User: The target is a DUF7574 domain-containing protein from an unclassified Akonivirus, possibly just one domain of it: MDIKELLSEDLDWVEVIDVDLGGGYDWDEFHAWYSPSQRVFYYASDSGCSCNSFGMFFNTVSDFQVTTDRPTLMKAITEWFDQTYNKRPSELVEALHKINAFDVRKASETPDPRRYKNIVLYENE
The starting nanobody, numbered sequentially, is: QVQLQESGGGLVQAGGSLRLSCAASGRTSSDGAMGWFRQAPGKEREFVATILLINGVTYYTDSVKGRFTISRDNAKNTVYLQMNSLKPDDTAVYYCAAINELSGRMNSESSYDYWGQGTQVTVSS

Predicted structure:
């Protein structure tokens, strides 16, 4: 899912996880991103059928859940997983691992060389 | 326990300005948020604006963007809503609300743990 196209905004959100536990004609998805400029995680879950798709009810940034810390995000995906119909425990374990391993400093070091250079010098002081 | 006290409401002509204040007393968390909701007669309470206490990131409902500004004074545990270019449609009781530990959607009442008693804003044509 390209969040910039969904919200029609030039967002700096970097994908953290994208999990779909649906099967057959159904979908059940949990998505999370990190915004380096805002230093927060955004996340959302939704479910549906072949007649619709994730993002149909997400029109603005305020429609997304937000947190500053990984334990809250890990709790959110675990709660979503506990409510899903198609429980695949290995996908939850993998998602929790990806959240724990996500490197917010590398996400903040993103691709503008002038901006990257300034950020690196500040963090080494 | 956090207690929220709004002030600054009143009667103003269309096109005018008001500044609302919300003072928090008791134990507040730097990892939370404070914001404003409003309820017009006969309508459901709706989200207006919220500011994250740790980093100052702001969220606004579309109808107030560019006219209202939310800000904070961390030293005083106070959040302000500067309301410019007021319209009769802005007439409502304005409620301050707070999230103790940041989670959930900023535009959802269920994300907010503490609520003030409200202050009336009336905009005459």
């Amino acid at each position: 899912m390209d969040i910039k196209e969904l919200l029609s905004e030039d967002l700096d959100w970097v994908e953290v996880i994208d999990v779909d536990l649906g099967g057959g004609y159904d979908w059940d998805e949990f998505h999370a991103w990190y915004s380096p400029s805002q230093r927060v995680f955004y996340y959302a879950s939704d479910s549906g059928c072949s007649c619709n798709s994730f993002g149909m009810f997400f029109n603005t940034v305020s429609d997304f859940q937000v947190t500053t810390d990984r334990p809250t995000l890990m709790k959110a995906i675990t709660e979503w997983f506990d409510q899903t119909y198609n429980k695949r425990p290995s996908e939850l374990v993998e998602a929790l691992h990806k959240i724990n391993a996500f490197d917010v400093r590398k996400a903040s070091e993103t691709p503008d060389p002038r901006r990257y250079k300034n950020i690196v010098l500040y963090e080494n002081e | 326990q956090v207690q929220l006290q709004e002030s600054g409401g009143g009667l103003v002509q269309a096109g005018g300005s008001l500044r609302l204040s919300c003072a928090a007393s008791g134990r507040t968390s730097s990892d939370g948020a404070m914001g404003w909701f409003r309820q017009a007669p006969g309508k459901e309470r709706e989200f207006v604006a919220t500011i994250l206490l740790i980093n100052g990131v702001t969220y606004y409902t579309d109808s107030v963007k560019g006219r209202f500004t939310i800000s904070r004074d961390n030293a005083k545990n106070t959040v302000y809503l500067q309301m410019n270019s007021l319209k009769p449609d802005d007439t409502a009781v304005y409620y301050c609300a707070a999230i103790n530990e940041l989670s959930g959607r900023m535009n959802s009442e269920s994300s907010y743990d503490y609520w003030g008693q409200g202050t009336q804003v009336t905009v005459s044509s």
How does it sit?

Advisor: Every structure and outcome here is predicted, not measured. CDR3 lies along the target's strand Q65–T67: binder L102 and G104 make backbone hydrogen bonds to it, L102 and M106 rest on target V66, and R105 covers target D63, F64 and Q65. Binder N107 hydrogen-bonds to target S62 and D63. In CDR2, N55 and V57 meet target Q38, while Y59 hydrogen-bonds to target Y42. CDR1's D31 hydrogen-bonds to target T68.

User: Would L52F/S103F/G104L count as affinity-maturing?

Advisor: No, predicted affinity erodes sharply. Binder L52 originally grazes target V40, S103 grazes target Y43, V66 and T72, and G104 pairs with the V66 backbone. With all three enlarged, no reliable pose emerges. Crowding is plausible, but no single change can be blamed.

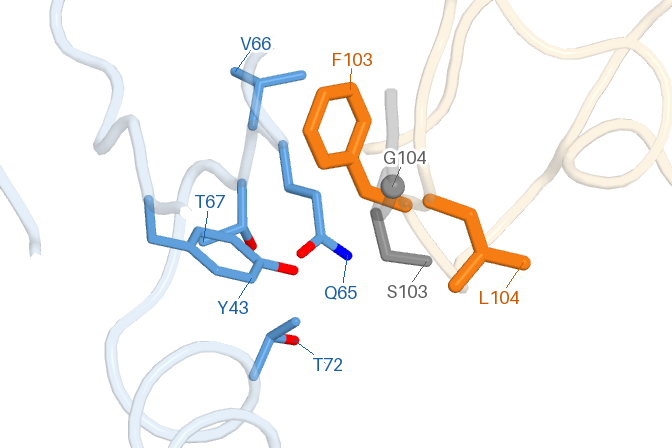
G104L and S103F overlaid on the earlier pose near target Y43, V66 and T72, with old side chains gray, new ones orange and target residues blue. In every panel, a dashed line is a polar contact in that particular model; the text counts only contacts that most of the models share.

User: Would you expect D31N to destabilise the complex?

Advisor: No, stability likely stays the same. The amide hydrogen-bonds to target T68 just as the acid does, so the charge seems unimportant. The starting design remains the current lead.

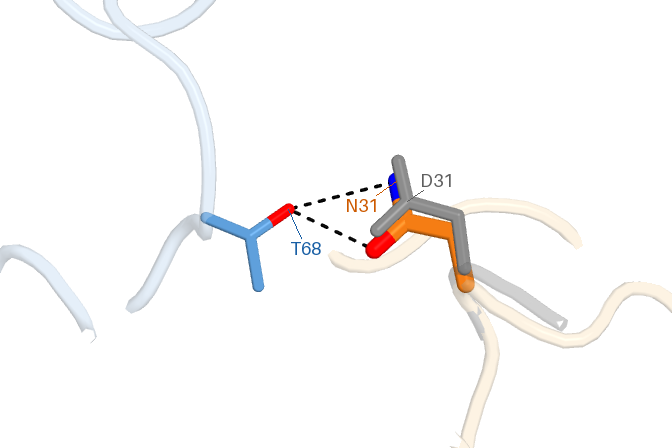
D31N beside target T68.

User: How does R105Y affect the bound state?

Advisor: The modelled bound state is stabilised, making this the current lead. Tyrosine covers the same target residues, D63, F64 and Q65, perhaps more snugly with its flat ring. The pose also shifts: binder I54 gains a backbone hydrogen bond to target R39 and packs against target T68, while binder Y59 leaves target Y42 and V61. The gain may therefore not be purely local.

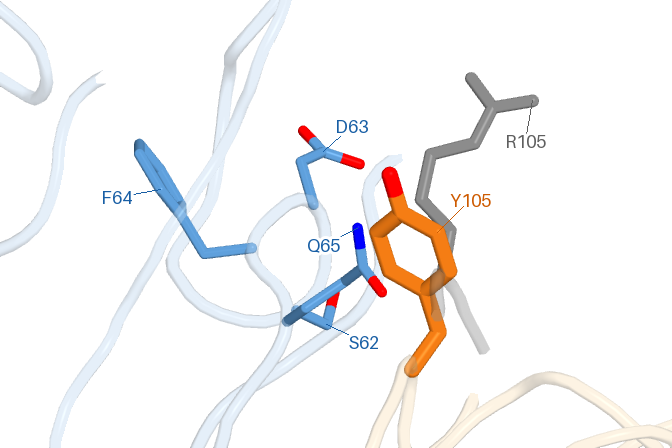
R105Y with target D63, F64 and Q65.

User: Does I54T reduce the binder's hold?

Advisor: Yes, the predicted hold is greatly reduced, so I54 stays. The smaller, polar threonine only brushes target T68 and loses the backbone bond to target R39. Binder Y59 regains its bond to target Y42, but this pose apparently depends more on isoleucine's nonpolar bulk.

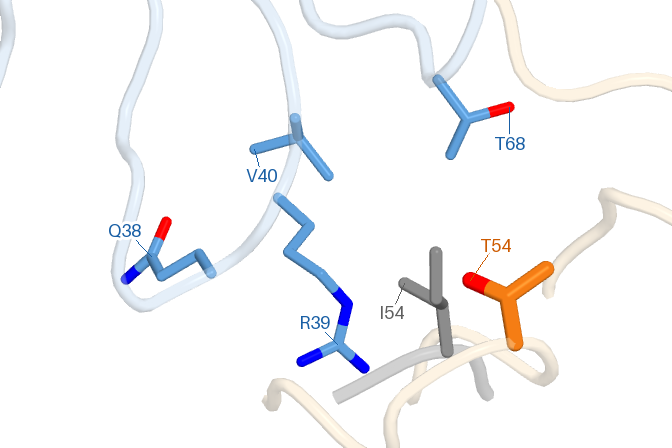
I54T near target R39 and T68.

User: Would G56D/Y59F leave binding unaffected?

Advisor: No, predicted binding drops steeply. Binder position 56 has no lasting contact either way. Y59 rests against target S62, whereas phenylalanine only skims target Y42 and V61, and binder I54 loses its bond to target R39. Losing either glycine's flexibility or tyrosine's hydroxyl could be responsible.

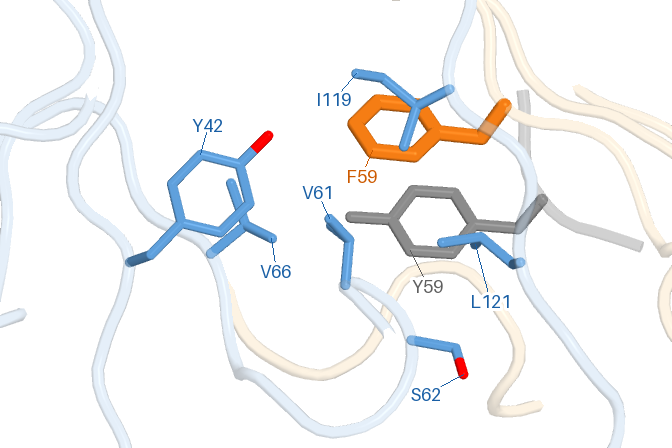
Y59F among target Y42, V61 and S62.

User: Does Y59M/L102Q/Y105R make the binder stick better?

Advisor: No, predicted binding is far worse, with no dependable pose. The changes remove the rings lying against target S62 and D63–Q65, and put a polar amide where leucine covers target V66–T68. Their individual costs cannot be separated.

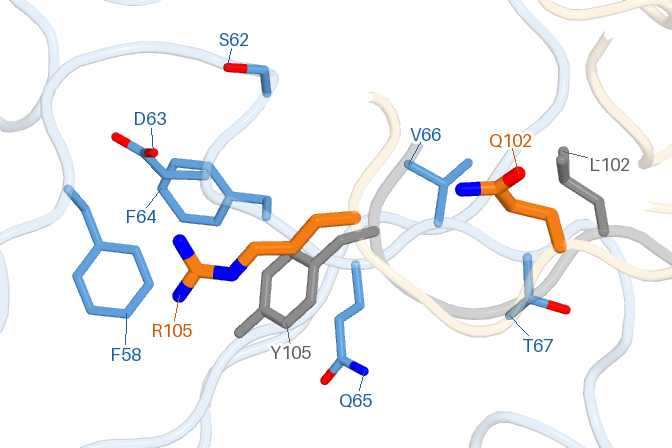
Y105R and L102Q along target D63–T67.

User: Would V57H/S103W/G104R mature affinity?

Advisor: No, computed affinity falls heavily, and the binder finds no convincing placement. V57 ordinarily sits against target Q38, with S103 and G104 beside target V66. All three replacements are larger, so they may simply not fit.

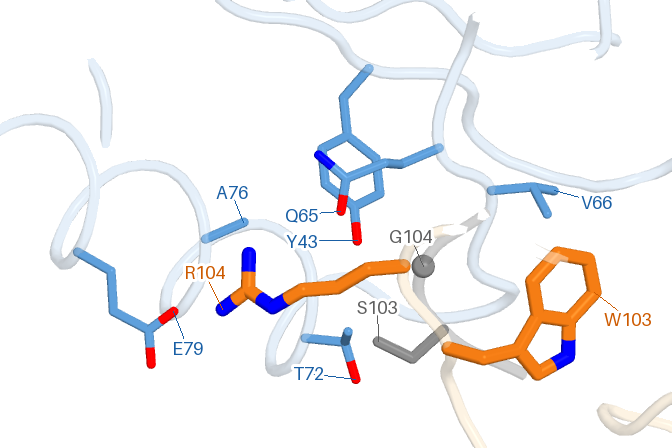
S103W and G104R overlaid on the earlier pose near target Y43, V66 and T72.

User: Would G104S destabilise the complex?

Advisor: Yes, it is likely severely destabilised. Glycine pairs backbone to backbone with target V66, and even serine leaves no trustworthy pose. This isolated change suggests that the position has no room for a side chain, or needs a backbone shape that glycine adopts most easily. That could also explain the earlier steps replacing G104.

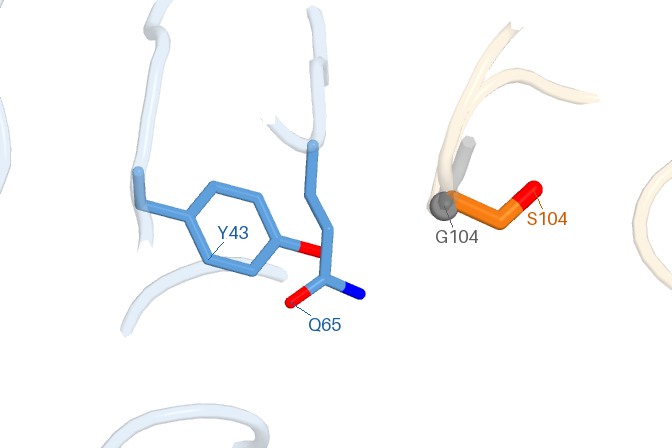
G104S near target Y43 and Q65.

User: What does N55Q/L102I/S103Q do to the bound state?

Advisor: It is predicted to be stabilised, and this becomes the current lead. Binder Q55 trades asparagine's bond to the target Q38 backbone for packing on target R39 and T68. I102 keeps leucine's backbone bond to target T67 and its packing on V66 and T68. Q103 reaches target T72, which serine only grazes. As the pose shifts, binder Y59 bonds to target Y42 again and I54 gives up its firm contacts. The longer amides may help, but the credit belongs to the set.

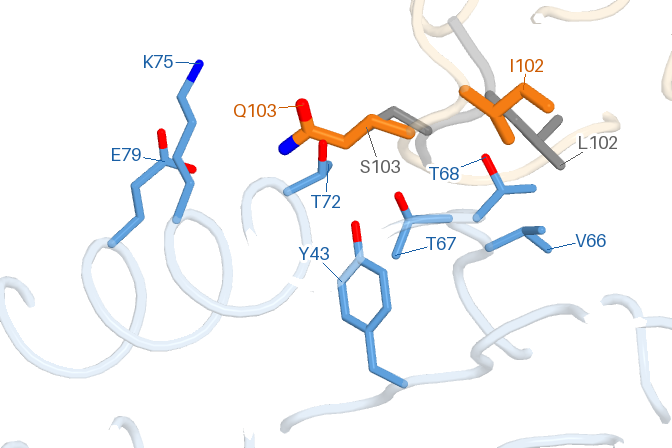
L102I and S103Q near target V66–T68 and T72.

User: Does I54Q/G104Y/Y105T weaken the hold?

Advisor: Yes, the modelled hold is much weaker, and no pose is credible. I54 now only brushes target R39, but the other changes replace the glycine paired with target V66 and the ring over target D63–Q65. Judging from G104S, losing glycine could suffice.

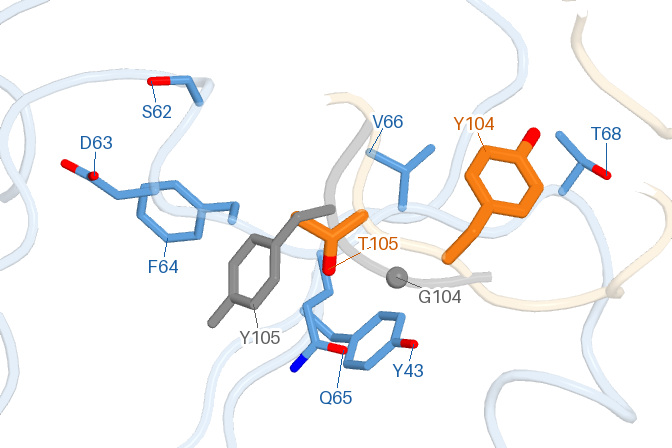
Y105T and G104Y overlaid on the earlier pose near target Y43 and D63–V66.

User: Is binding unaffected by L52F/Y105F?

Advisor: No, predicted binding drops, so the current lead stands. Binder F52 packs against target V40 and V66, where leucine makes only glancing contact with V40 and T68. F105 keeps tyrosine's contacts with target D63–Q65. These contacts do not explain the decline, and either change could cause it.

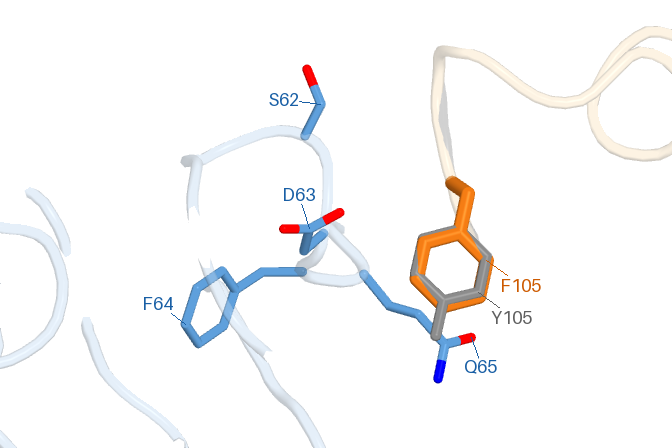
Y105F with target D63, F64 and Q65.

User: Does S29D make it stick better?

Advisor: No, predicted binding stays roughly where it was. Neither residue at this CDR1 position engages the target steadily, so the added charge probably has little to act on. It is not carried forward.

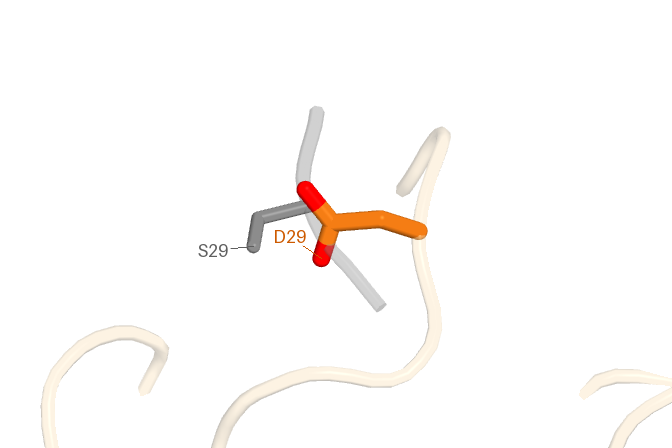
S29D, with no target residue close enough to draw.

User: Is I102Q an affinity-maturing change?

Advisor: No, predicted affinity erodes substantially. Glutamine retains the backbone bond to target T67 and contact with T68, but loses isoleucine's packing on target V66. Binder E101 no longer sits close to the like-charged target D69, yet that does not compensate. V66 appears to need a hydrophobic partner here.

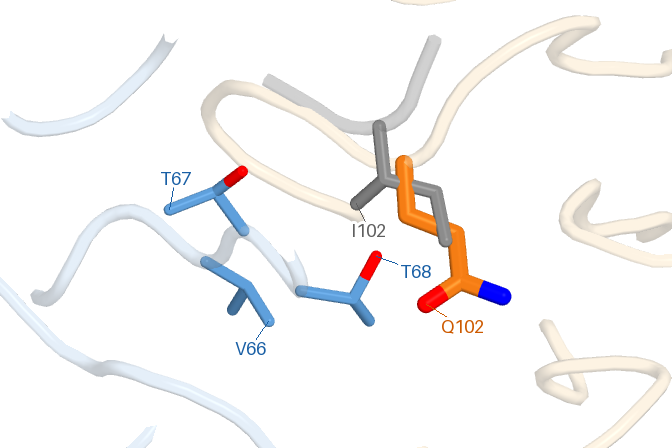
I102Q beside target V66, T67 and T68.

User: Would T28D/L52R/V57K destabilise the complex?

Advisor: Yes, it is likely strongly destabilised, with no reliable pose. Binder T28 has no steady contact, while L52 and V57 lie by target V40 and Q38. Long, positive side chains there may clash or repel target R39, though the changes are not separated.

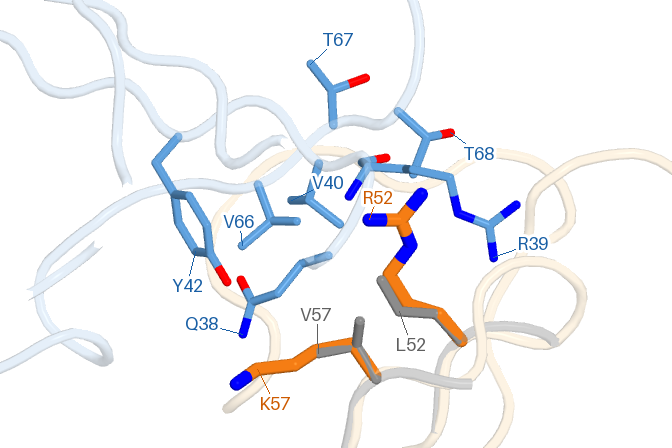
V57K and L52R overlaid on the earlier pose near target Q38, R39 and V40.

User: How would you characterise the effect of Y59Q/G104R/Y105L on the bound state?

Advisor: It is greatly destabilised in the prediction, which settles on no clear pose. The changes remove the tyrosine bonded to target Y42, the glycine paired with target V66 and the ring over target D63–Q65. With glycine gone, this says little about the other two.

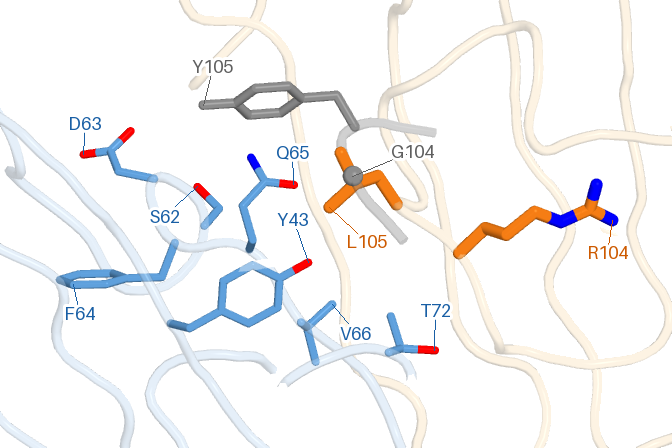
Y105L and G104R near target Y43 and D63–V66.

User: Does I99T/E101L loosen the hold?

Advisor: No, the predicted hold becomes firmer, giving a new current lead. Binder position 99 has no steady contact before or after. E101 sits near target D69, acid beside acid, whereas leucine is neutral and lightly touches target D69 and T72. Binder I102 adds packing on target T67, while Q103 loses it on T72. Relief of repulsion is a plausible cause, though I99T may contribute.

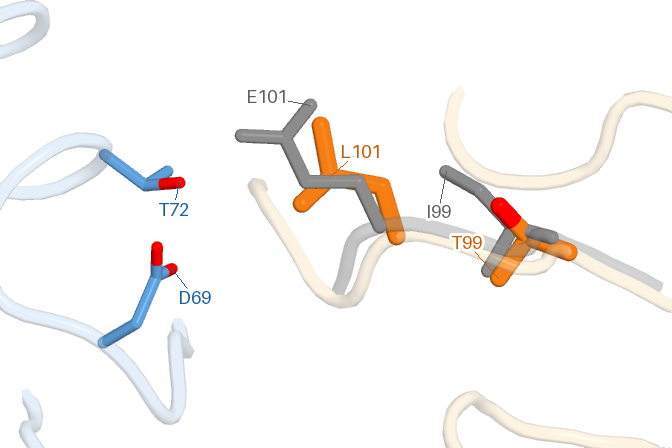
E101L and I99T with target D69 and T72.

User: Which design is best overall, and what does this target want?

Advisor: The best carries N55Q/I99T/E101L/L102I/S103Q/R105Y. It is predicted to bind far better than the start, with a confidently modelled interface: QVQLQESGGGLVQAGGSLRLSCAASGRTSSDGAMGWFRQAPGKEREFVATILLIQGVTYYTDSVKGRFTISRDNAKNTVYLQMNSLKPDDTAVYYCAATNLIQGYMNSESSYDYWGQGTQVTVSS

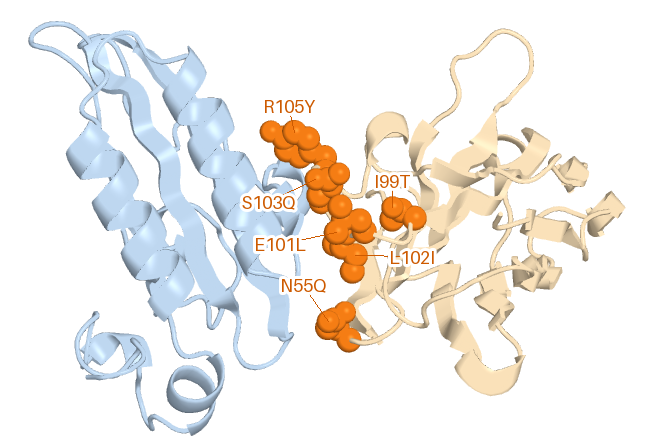
The whole final complex, target pale blue and binder pale orange, with side chains that differ from the start as orange spheres.

The predictions favor a CDR3 that pairs its backbone with target V66 and T67. That calls for glycine at binder 104, which in this design also bonds to target Y43, and a hydrophobic residue such as isoleucine at 102, joining M106 against target V66. At 105, tyrosine is preferred to arginine over target D63–Q65.

In CDR2, the favored design has Q55 against target R39 and T68, V57 against target Q38, and Y59 bonded to target Y42. The tested CDR1 changes alone make little difference.

The predictions argue against any side chain at binder 104, glutamine at 102 and, at least in the earlier pose, threonine at 54. More tentatively, since the evidence comes from combined changes, they disfavor bulky or positive residues at binder 52 and 57, and an acid facing target D69.